# Designing a minibinder against Escherichia coli YaaI

The target is the UPF0412 protein YaaI from Escherichia coli O9:H4.

Target sequence: NDHKILGVIAMPRNETNDLALKLPVCRIVKRIQLSADHGDLQLSGASVYFKAARSASQSLNIPSEIKEGQTTDWININSDNDNKRCVSKITFSGHTVNSSDMATLKIIGDD

Starting binder: DPMFEKVMKKLRKEIRKKLRAIGASEERIERVLRAVERAVGLLPLGEGIEPQPVAVNDIPQVNITIKPDGSVDVDVELTPNAAAILQ

Predicted complex (target, then binder):
Amino acid sequence: NDHKILGVIAMPRNETNDLALKLPVCRIVKRIQLSADHGDLQLSGASVYFKAARSASQSLNIPSEIKEGQTTDWININSDNDNKRCVSKITFSGHTVNSSDMATLKIIGDD
Amino acid sequence: DPMFEKVMKKLRKEIRKKLRAIGASEERIERVLRAVERAVGLLPLGEGIEPQPVAVNDIPQVNITIKPDGSVDVDVELTPNAAAILQ
């Protein structure tokens, strides 16, 4: 199976915009899944950024809430037929609820 | 898990070093360490050699690399917001 964890974000209780996970080595990723742990996540937006691409970013259609222990359905990034764009950063806006401190957002990629 | 402890030992050392250097309180350092520890517990440590990033809002982004020989490299980057918050 080609599913790989792209990284993890610790998300605070205060609403935060453009919380960034920078990928030290960019990756060609067709779609992602999101998983919540240590609390529920309320998300207000997400964007993916590409290395050295004319179109530098793309908004993602994400669910507004992920309950602790849940993994989302696949969220498409780009068709890969003519798009060899390499993802260098993914940002999220949101916050955690039902956590005493910070919750974790795990980003799973399909490449 | 021996790999988790190996990674966390290195991460705690680097995070403390860098946050103390910019004047972070011990309370804030401990919050960052807890957040990083929770996040690292979700990583498949020991699989692949590519860096595994962890981001903590307004604090460091860490990158964890497990080399083929089993040795661990960690890289801790401070965000500009971490410096501003501590002033």

The structures and binding effects described here may be plausible, but all are computed rather than measured.

## Design 1: R31I and L42Y

In the binder's second helix, Arg31 grazes target Asp101, while Leu42 rests against target Val8, Asp37 and Thr104. What do R31I and L42Y do?

Prediction: The design comes out far behind the starting binder, which is kept. No reliable bound arrangement emerges. Tyrosine may be too bulky for the leucine's site, but the two substitutions cannot be judged separately.

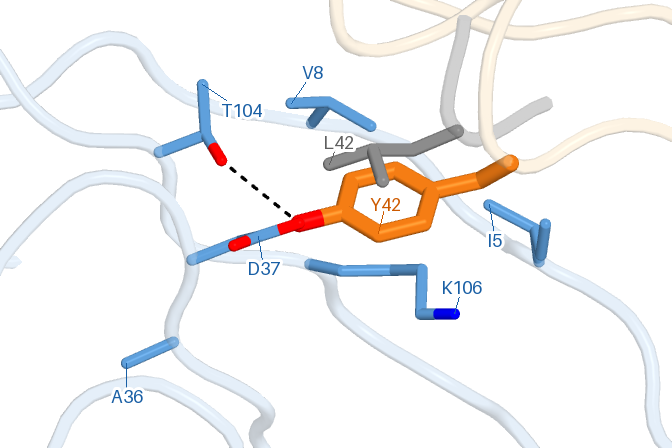
L42Y, with the old side chain gray, the new one orange, and target residues, including Val8, Asp37 and Thr104, blue. Here and below, any dashes link polar atoms that lie close in one sampled model; the text goes by what most predictions agree on, which may be fewer bonds.

## Design 2: V56Y

Binder Val56 lies in a loop against target Ala10 and Met102. How does V56Y fare?

Prediction: It comes out behind the starting binder. Tyrosine touches the same two residues, so its larger ring finds no new partner, and compact valine probably fits this nonpolar spot more comfortably.

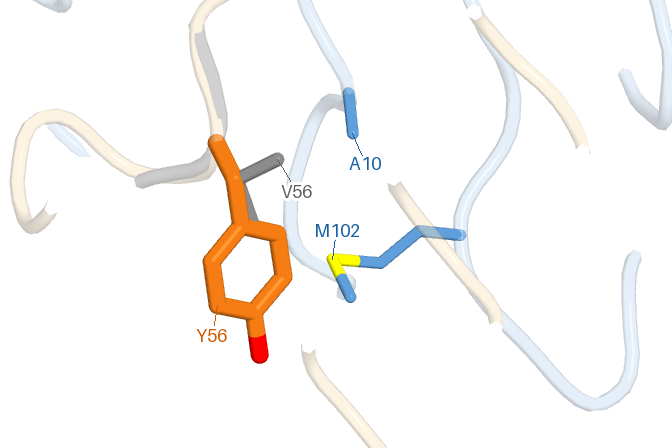
V56Y beside target Ala10 and Met102.

## Design 3: A39K and A55G

Ala39, in the binder's second helix, touches target Val8. Ala55, in its first strand, forms backbone hydrogen bonds with target Val8 and Ala10 and contacts Leu21. What follows from A39K and A55G?

Prediction: The pair lands far behind the starting binder, and the complex cannot be modelled with confidence. Lysine may crowd a nonpolar contact, and flexible glycine may loosen the strand. Either could be responsible.

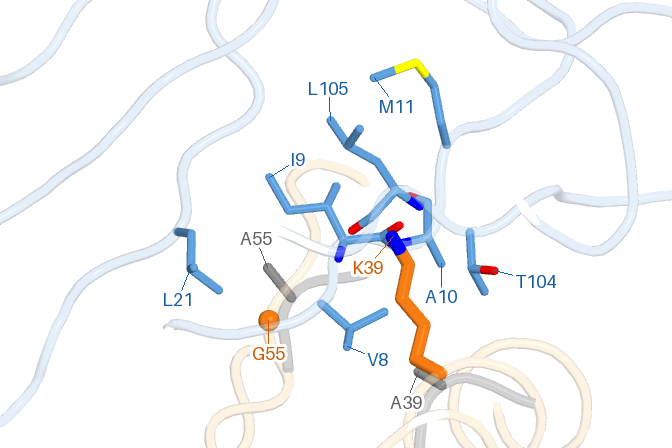
A55G and A39K laid onto the earlier pose, near target Val8, Ala10 and Leu21.

## Design 4: A35L and P53T

Ala35, in the binder's second helix, only brushes target Ala10 and Met102. Pro53, in its first strand, meets target Leu6, Gly7, Leu21 and Pro24 and shares a backbone hydrogen bond with Val8. What happens with A35L and P53T?

Prediction: This design comes out ahead and becomes the best design so far. Leu35 reaches target Ala10, Met11, Pro12 and Met102, while Thr53 keeps the Val8 bond and Leu21 contact. Binder Asn57 gains hydrogen bonds to target Ala10 and Asn17. Leucine may fill spare room, and threonine generally suits strands better than proline, but neither can be credited alone.

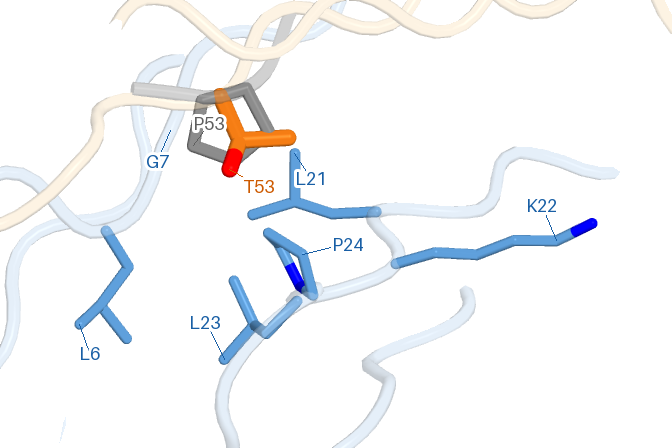
P53T near target Leu6, Gly7, Leu21 and Pro24.

## Design 5: R38N

Arg38, in the binder's second helix, now hydrogen bonds to target His38 and lies against both it and Met102. What does R38N do?

Prediction: It comes out ahead, so R38N joins A35L and P53T in the best design so far. Asn38 touches both target residues without the hydrogen bond. Binder Arg31 gains contact with target Pro12, and binder Leu42 with target Asp37. The shorter, neutral side chain may let the helix settle more easily.

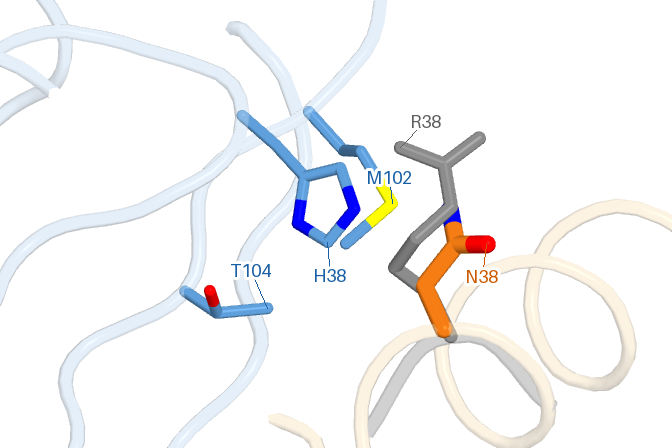
R38N beside target His38, Met102 and Thr104.

## Design 6: K6F and A55P

Lys6, in the binder's first helix, has no lasting target contact. Binder Ala55 pairs with the backbone of target Val8 and Ala10 and now touches Ile9. How do K6F and A55P compare?

Prediction: They fall far behind the best design so far. Phe6 finds no partner, and the binder shifts, placing Pro55 against target Leu6, Gly7 and Leu21, bonded to Val8 but not Ala10. Proline has no backbone amide hydrogen, which probably upsets the strand pairing.

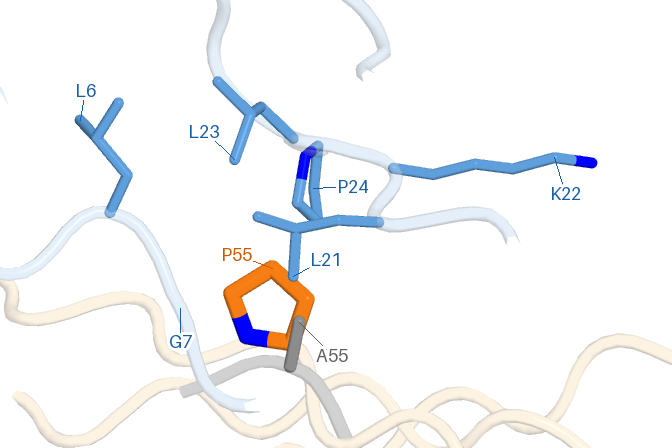
A55P near target Leu6, Gly7 and Leu21, with the old binder laid onto the new pose.

## Design 7: N81S

Asn81, in the binder's third helix, makes no persistent contact with the target. What is the effect of N81S?

Prediction: The result is about level with the best design so far, and the substitution is not kept. Serine also stays off the target, which likely explains why this polar swap matters little.

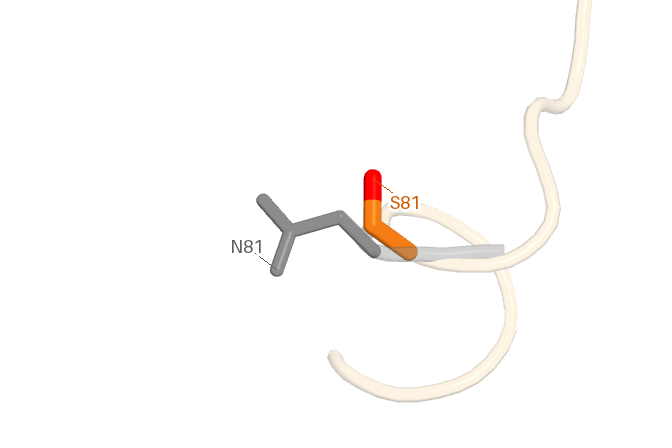
N81S, with no target residue close enough to draw.

## Design 8: A55P

Binder Ala55 bonds to the backbone of target Val8 and Ala10 and sits against Ile9. What does A55P do alone?

Prediction: It leaves the design far behind. The binder shifts, and Pro55 meets target Leu6, Gly7, Leu21 and Pro24, keeping a bond to Val8 but losing Ala10. Binder Leu35 comes away from target Met11 and Pro12. Proline here is sufficient for a large predicted loss, probably by disrupting the backbone pairing.

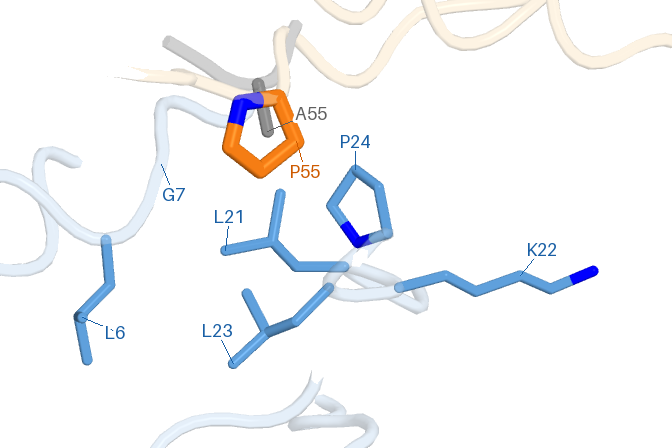
A55P near target Leu6, Leu21 and Pro24, with the old binder laid onto the new pose.

## Design 9: A55P and T79G

Binder Thr79 occupies a loop without a regular target partner, while Ala55 pairs with target Val8 and Ala10. What comes of A55P with T79G?

Prediction: This combination also finishes far behind. Gly79 stays off the target, and a shifted pose brings Pro55 to target Leu6, Gly7 and Leu21 without the Ala10 bond. The proline is probably explanation enough.

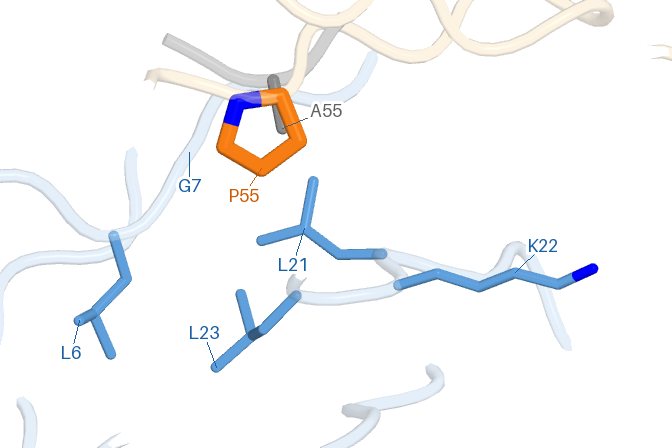
A55P beside target Leu6, Gly7 and Leu21, with the old binder overlaid on the new pose.

## Design 10: A55P, I64V and K67F

Ile64 and Lys67, in the binder's second strand, lack stable target contacts, whereas Ala55 bonds to target Val8 and Ala10. How do A55P, I64V and K67F fare together?

Prediction: They come out far behind the best design so far. Neither Val64 nor Phe67 engages the target. Pro55 touches target Ile9 and Leu21 and keeps the Ala10 bond, but loses the one to Val8. Even without a shift, proline appears to leave the pairing incomplete.

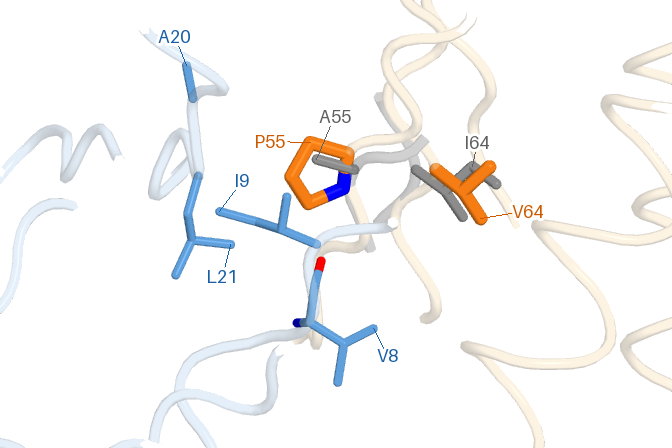
A55P and I64V with target Val8, Ile9, Ala20 and Leu21.

## Design 11: R34G, E50L and A55G

Arg34, in the binder's second helix, forms a salt bridge with target Asp101. In its first strand, Glu50 bridges to target Arg27 and touches Lys4, and Ala55 pairs with the target backbone beside Ile9. What do R34G, E50L and A55G change?

Prediction: The design drops far behind. Both salt bridges vanish, although Leu50 still touches target Arg27. Gly55 retains the backbone bonds but loses target Ile9. Lost charge pairing and the flexibility of glycine could both contribute.

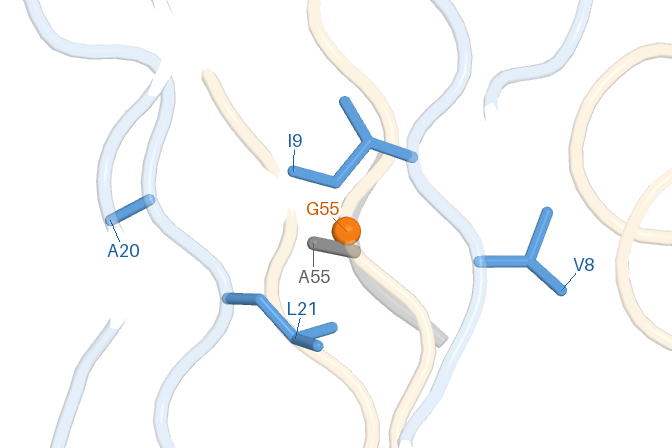
A55G near target Val8, Ile9, Ala20 and Leu21.

## Design 12: L35M, L42V and Q52M

Binder Leu35 covers target Ala10, Met11, Pro12 and Met102, and binder Leu42 meets target Val8, Asp37 and Thr104. Gln52, in the binder's first strand, skims target Ile5. What happens with L35M, L42V and Q52M?

Prediction: Together they end up far behind. Met35 retains only target Met102, Val42 only target Val8, and Met52 merely grazes target Ile5 and Leu6. Thinner packing along the helix is a plausible cause, though no substitution is isolated.

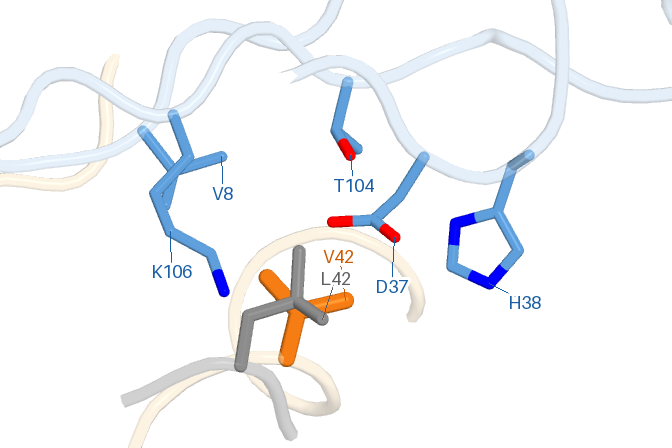
L42V among target Val8, Asp37, His38 and Thr104.

## Design 13: R28T

Arg28, in the binder's second helix, has no sustained contact with the target. How does R28T fare?

Prediction: It comes out far behind the best design so far. Thr28 has no target partner either, so its own contacts do not explain the result. Binder Arg31 and Leu35 lose touch with target Pro12, perhaps because threonine, a poorer helix former, disturbs their helix.

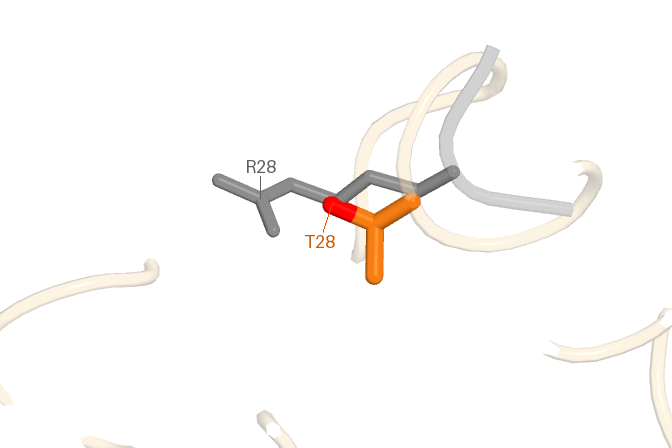
R28T, with no target residue near enough to show.

## Design 14: E50H, A55P and A84G

Binder Glu50 contacts target Lys4 and Arg27, and binder Ala55 pairs with target Val8 and Ala10. Ala84, in the binder's third helix, has no regular partner. What follows from E50H, A55P and A84G?

Prediction: This design is far behind as well. The pose shifts, His50 lacks the salt bridge, Gly84 makes no contact, and Pro55 only brushes target Ala10 and Leu19. The proline could account for the loss, with the other substitutions possibly adding to it.

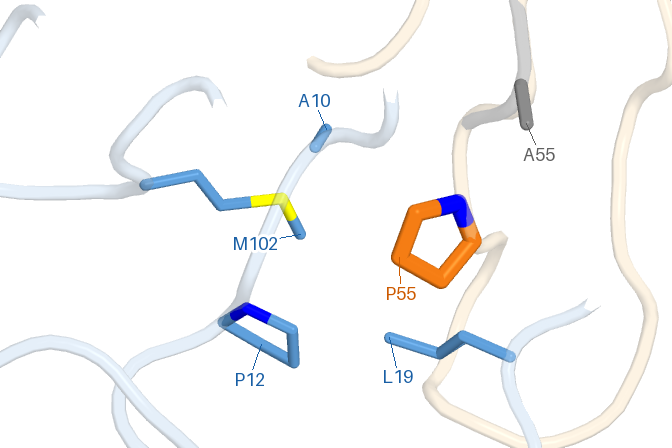
A55P near target Ala10, Pro12 and Leu19, with the old binder laid onto the new pose.

## Design 15: L35A, Q52V and P60E

Binder Leu35 lies against target Ala10, Met11, Pro12 and Met102, and binder Gln52 skims target Ile5. Pro60, in the binder's second strand, has no lasting target contact. What do L35A, Q52V and P60E do?

Prediction: They come out ahead, and all three are carried forward. The binder shifts, with Ala35 touching only target Met102, Val52 resting on target Val8, and Glu60 staying off the target. Binder Pro51 gains a backbone bond to target Val8, and binder Ile49 reaches target Pro24. Valine's preference for strands may favor this new alignment, in which a large residue at 35 seems dispensable, but the individual contributions are unknown.

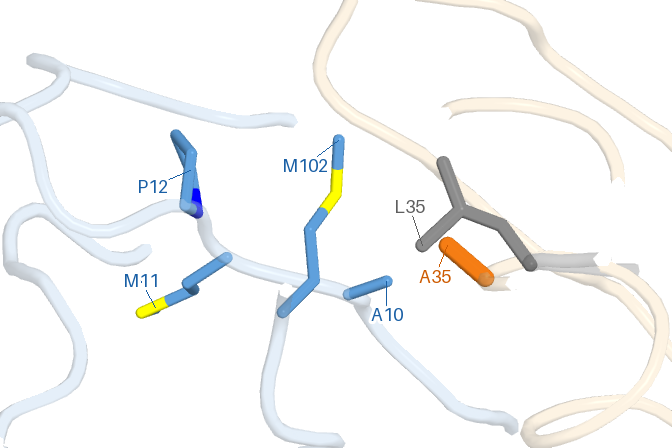
L35A beside target Ala10, Met11, Pro12 and Met102.

## Design 16: N38R and E77T

Binder Asn38 touches target His38, and Glu77, in the binder's third strand, forms a salt bridge with target Lys22. What is the effect of N38R and E77T?

Prediction: The pair falls far behind the best design so far and is not kept. Arg38 touches target His38 and bonds to the Met102 backbone, while Thr77 loses the salt bridge. Binder Pro51 also loses its bond to target Val8. Arginine trailed asparagine at 38 earlier, so both substitutions may contribute.

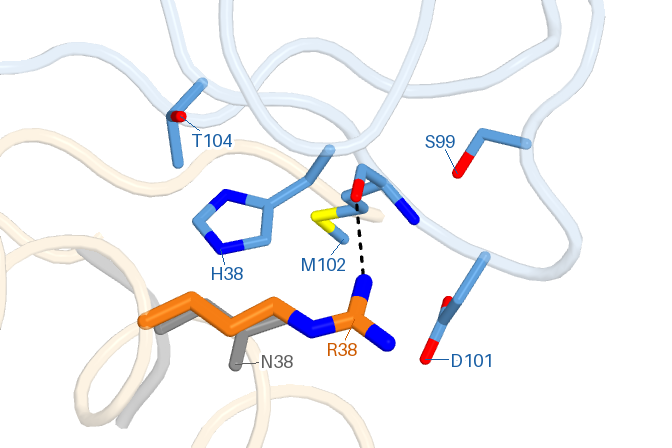
N38R near target His38, Asp101, Met102 and Thr104.

## What does this target want from a binder?

Design 15 is the overall best, far ahead of the starting binder in the prediction, with a confidently modelled interface. It carries R38N, Q52V, P53T and P60E, and position 35 is back to alanine.

Final binder: DPMFEKVMKKLRKEIRKKLRAIGASEERIERVLRAVENAVGLLPLGEGIEPVTVAVNDIEQVNITIKPDGSVDVDVELTPNAAAILQ

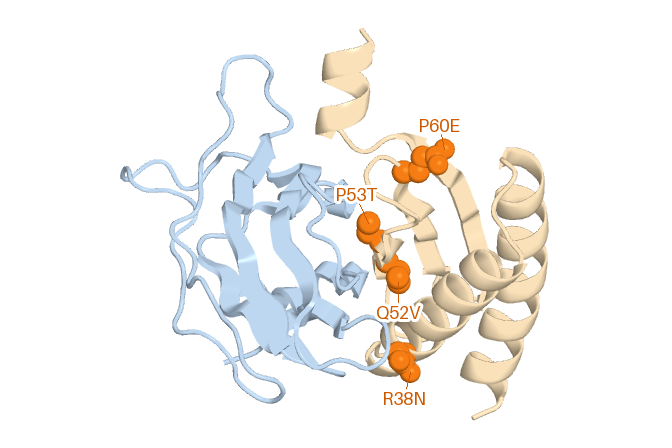
The final complex, with the target pale blue, the binder pale orange, and side chains that differ from the start as orange spheres.

The predictions favor a binder strand that pairs with the backbone of target Val8 and Ala10, finally through binder Pro51, Thr53 and Ala55. Nonpolar side chains flank those bonds, with binder Val52 on target Val8 and binder Val54 on target Ala10 and Met102.

Along the binder's second helix, they favor small Ala39 against target Val8, neutral Asn38 beside target His38, and Leu42 against target Asp37, His38 and Thr104. Only R38N shows a predicted gain on its own, and the preferred size at 35 may depend on the pose. The favored design also pairs charges, setting binder Arg31 and Arg34 against target Asp101 and binder Glu77 against target Lys22.

The predictions argue most directly against proline at binder position 55, threonine at 28 and, less strongly, tyrosine at 56, and they prefer asparagine to arginine at 38. Glycine at 55, lysine at 39, tyrosine or valine at 42 and substitutions that remove salt bridges also look unfavorable, although that evidence comes only from combinations.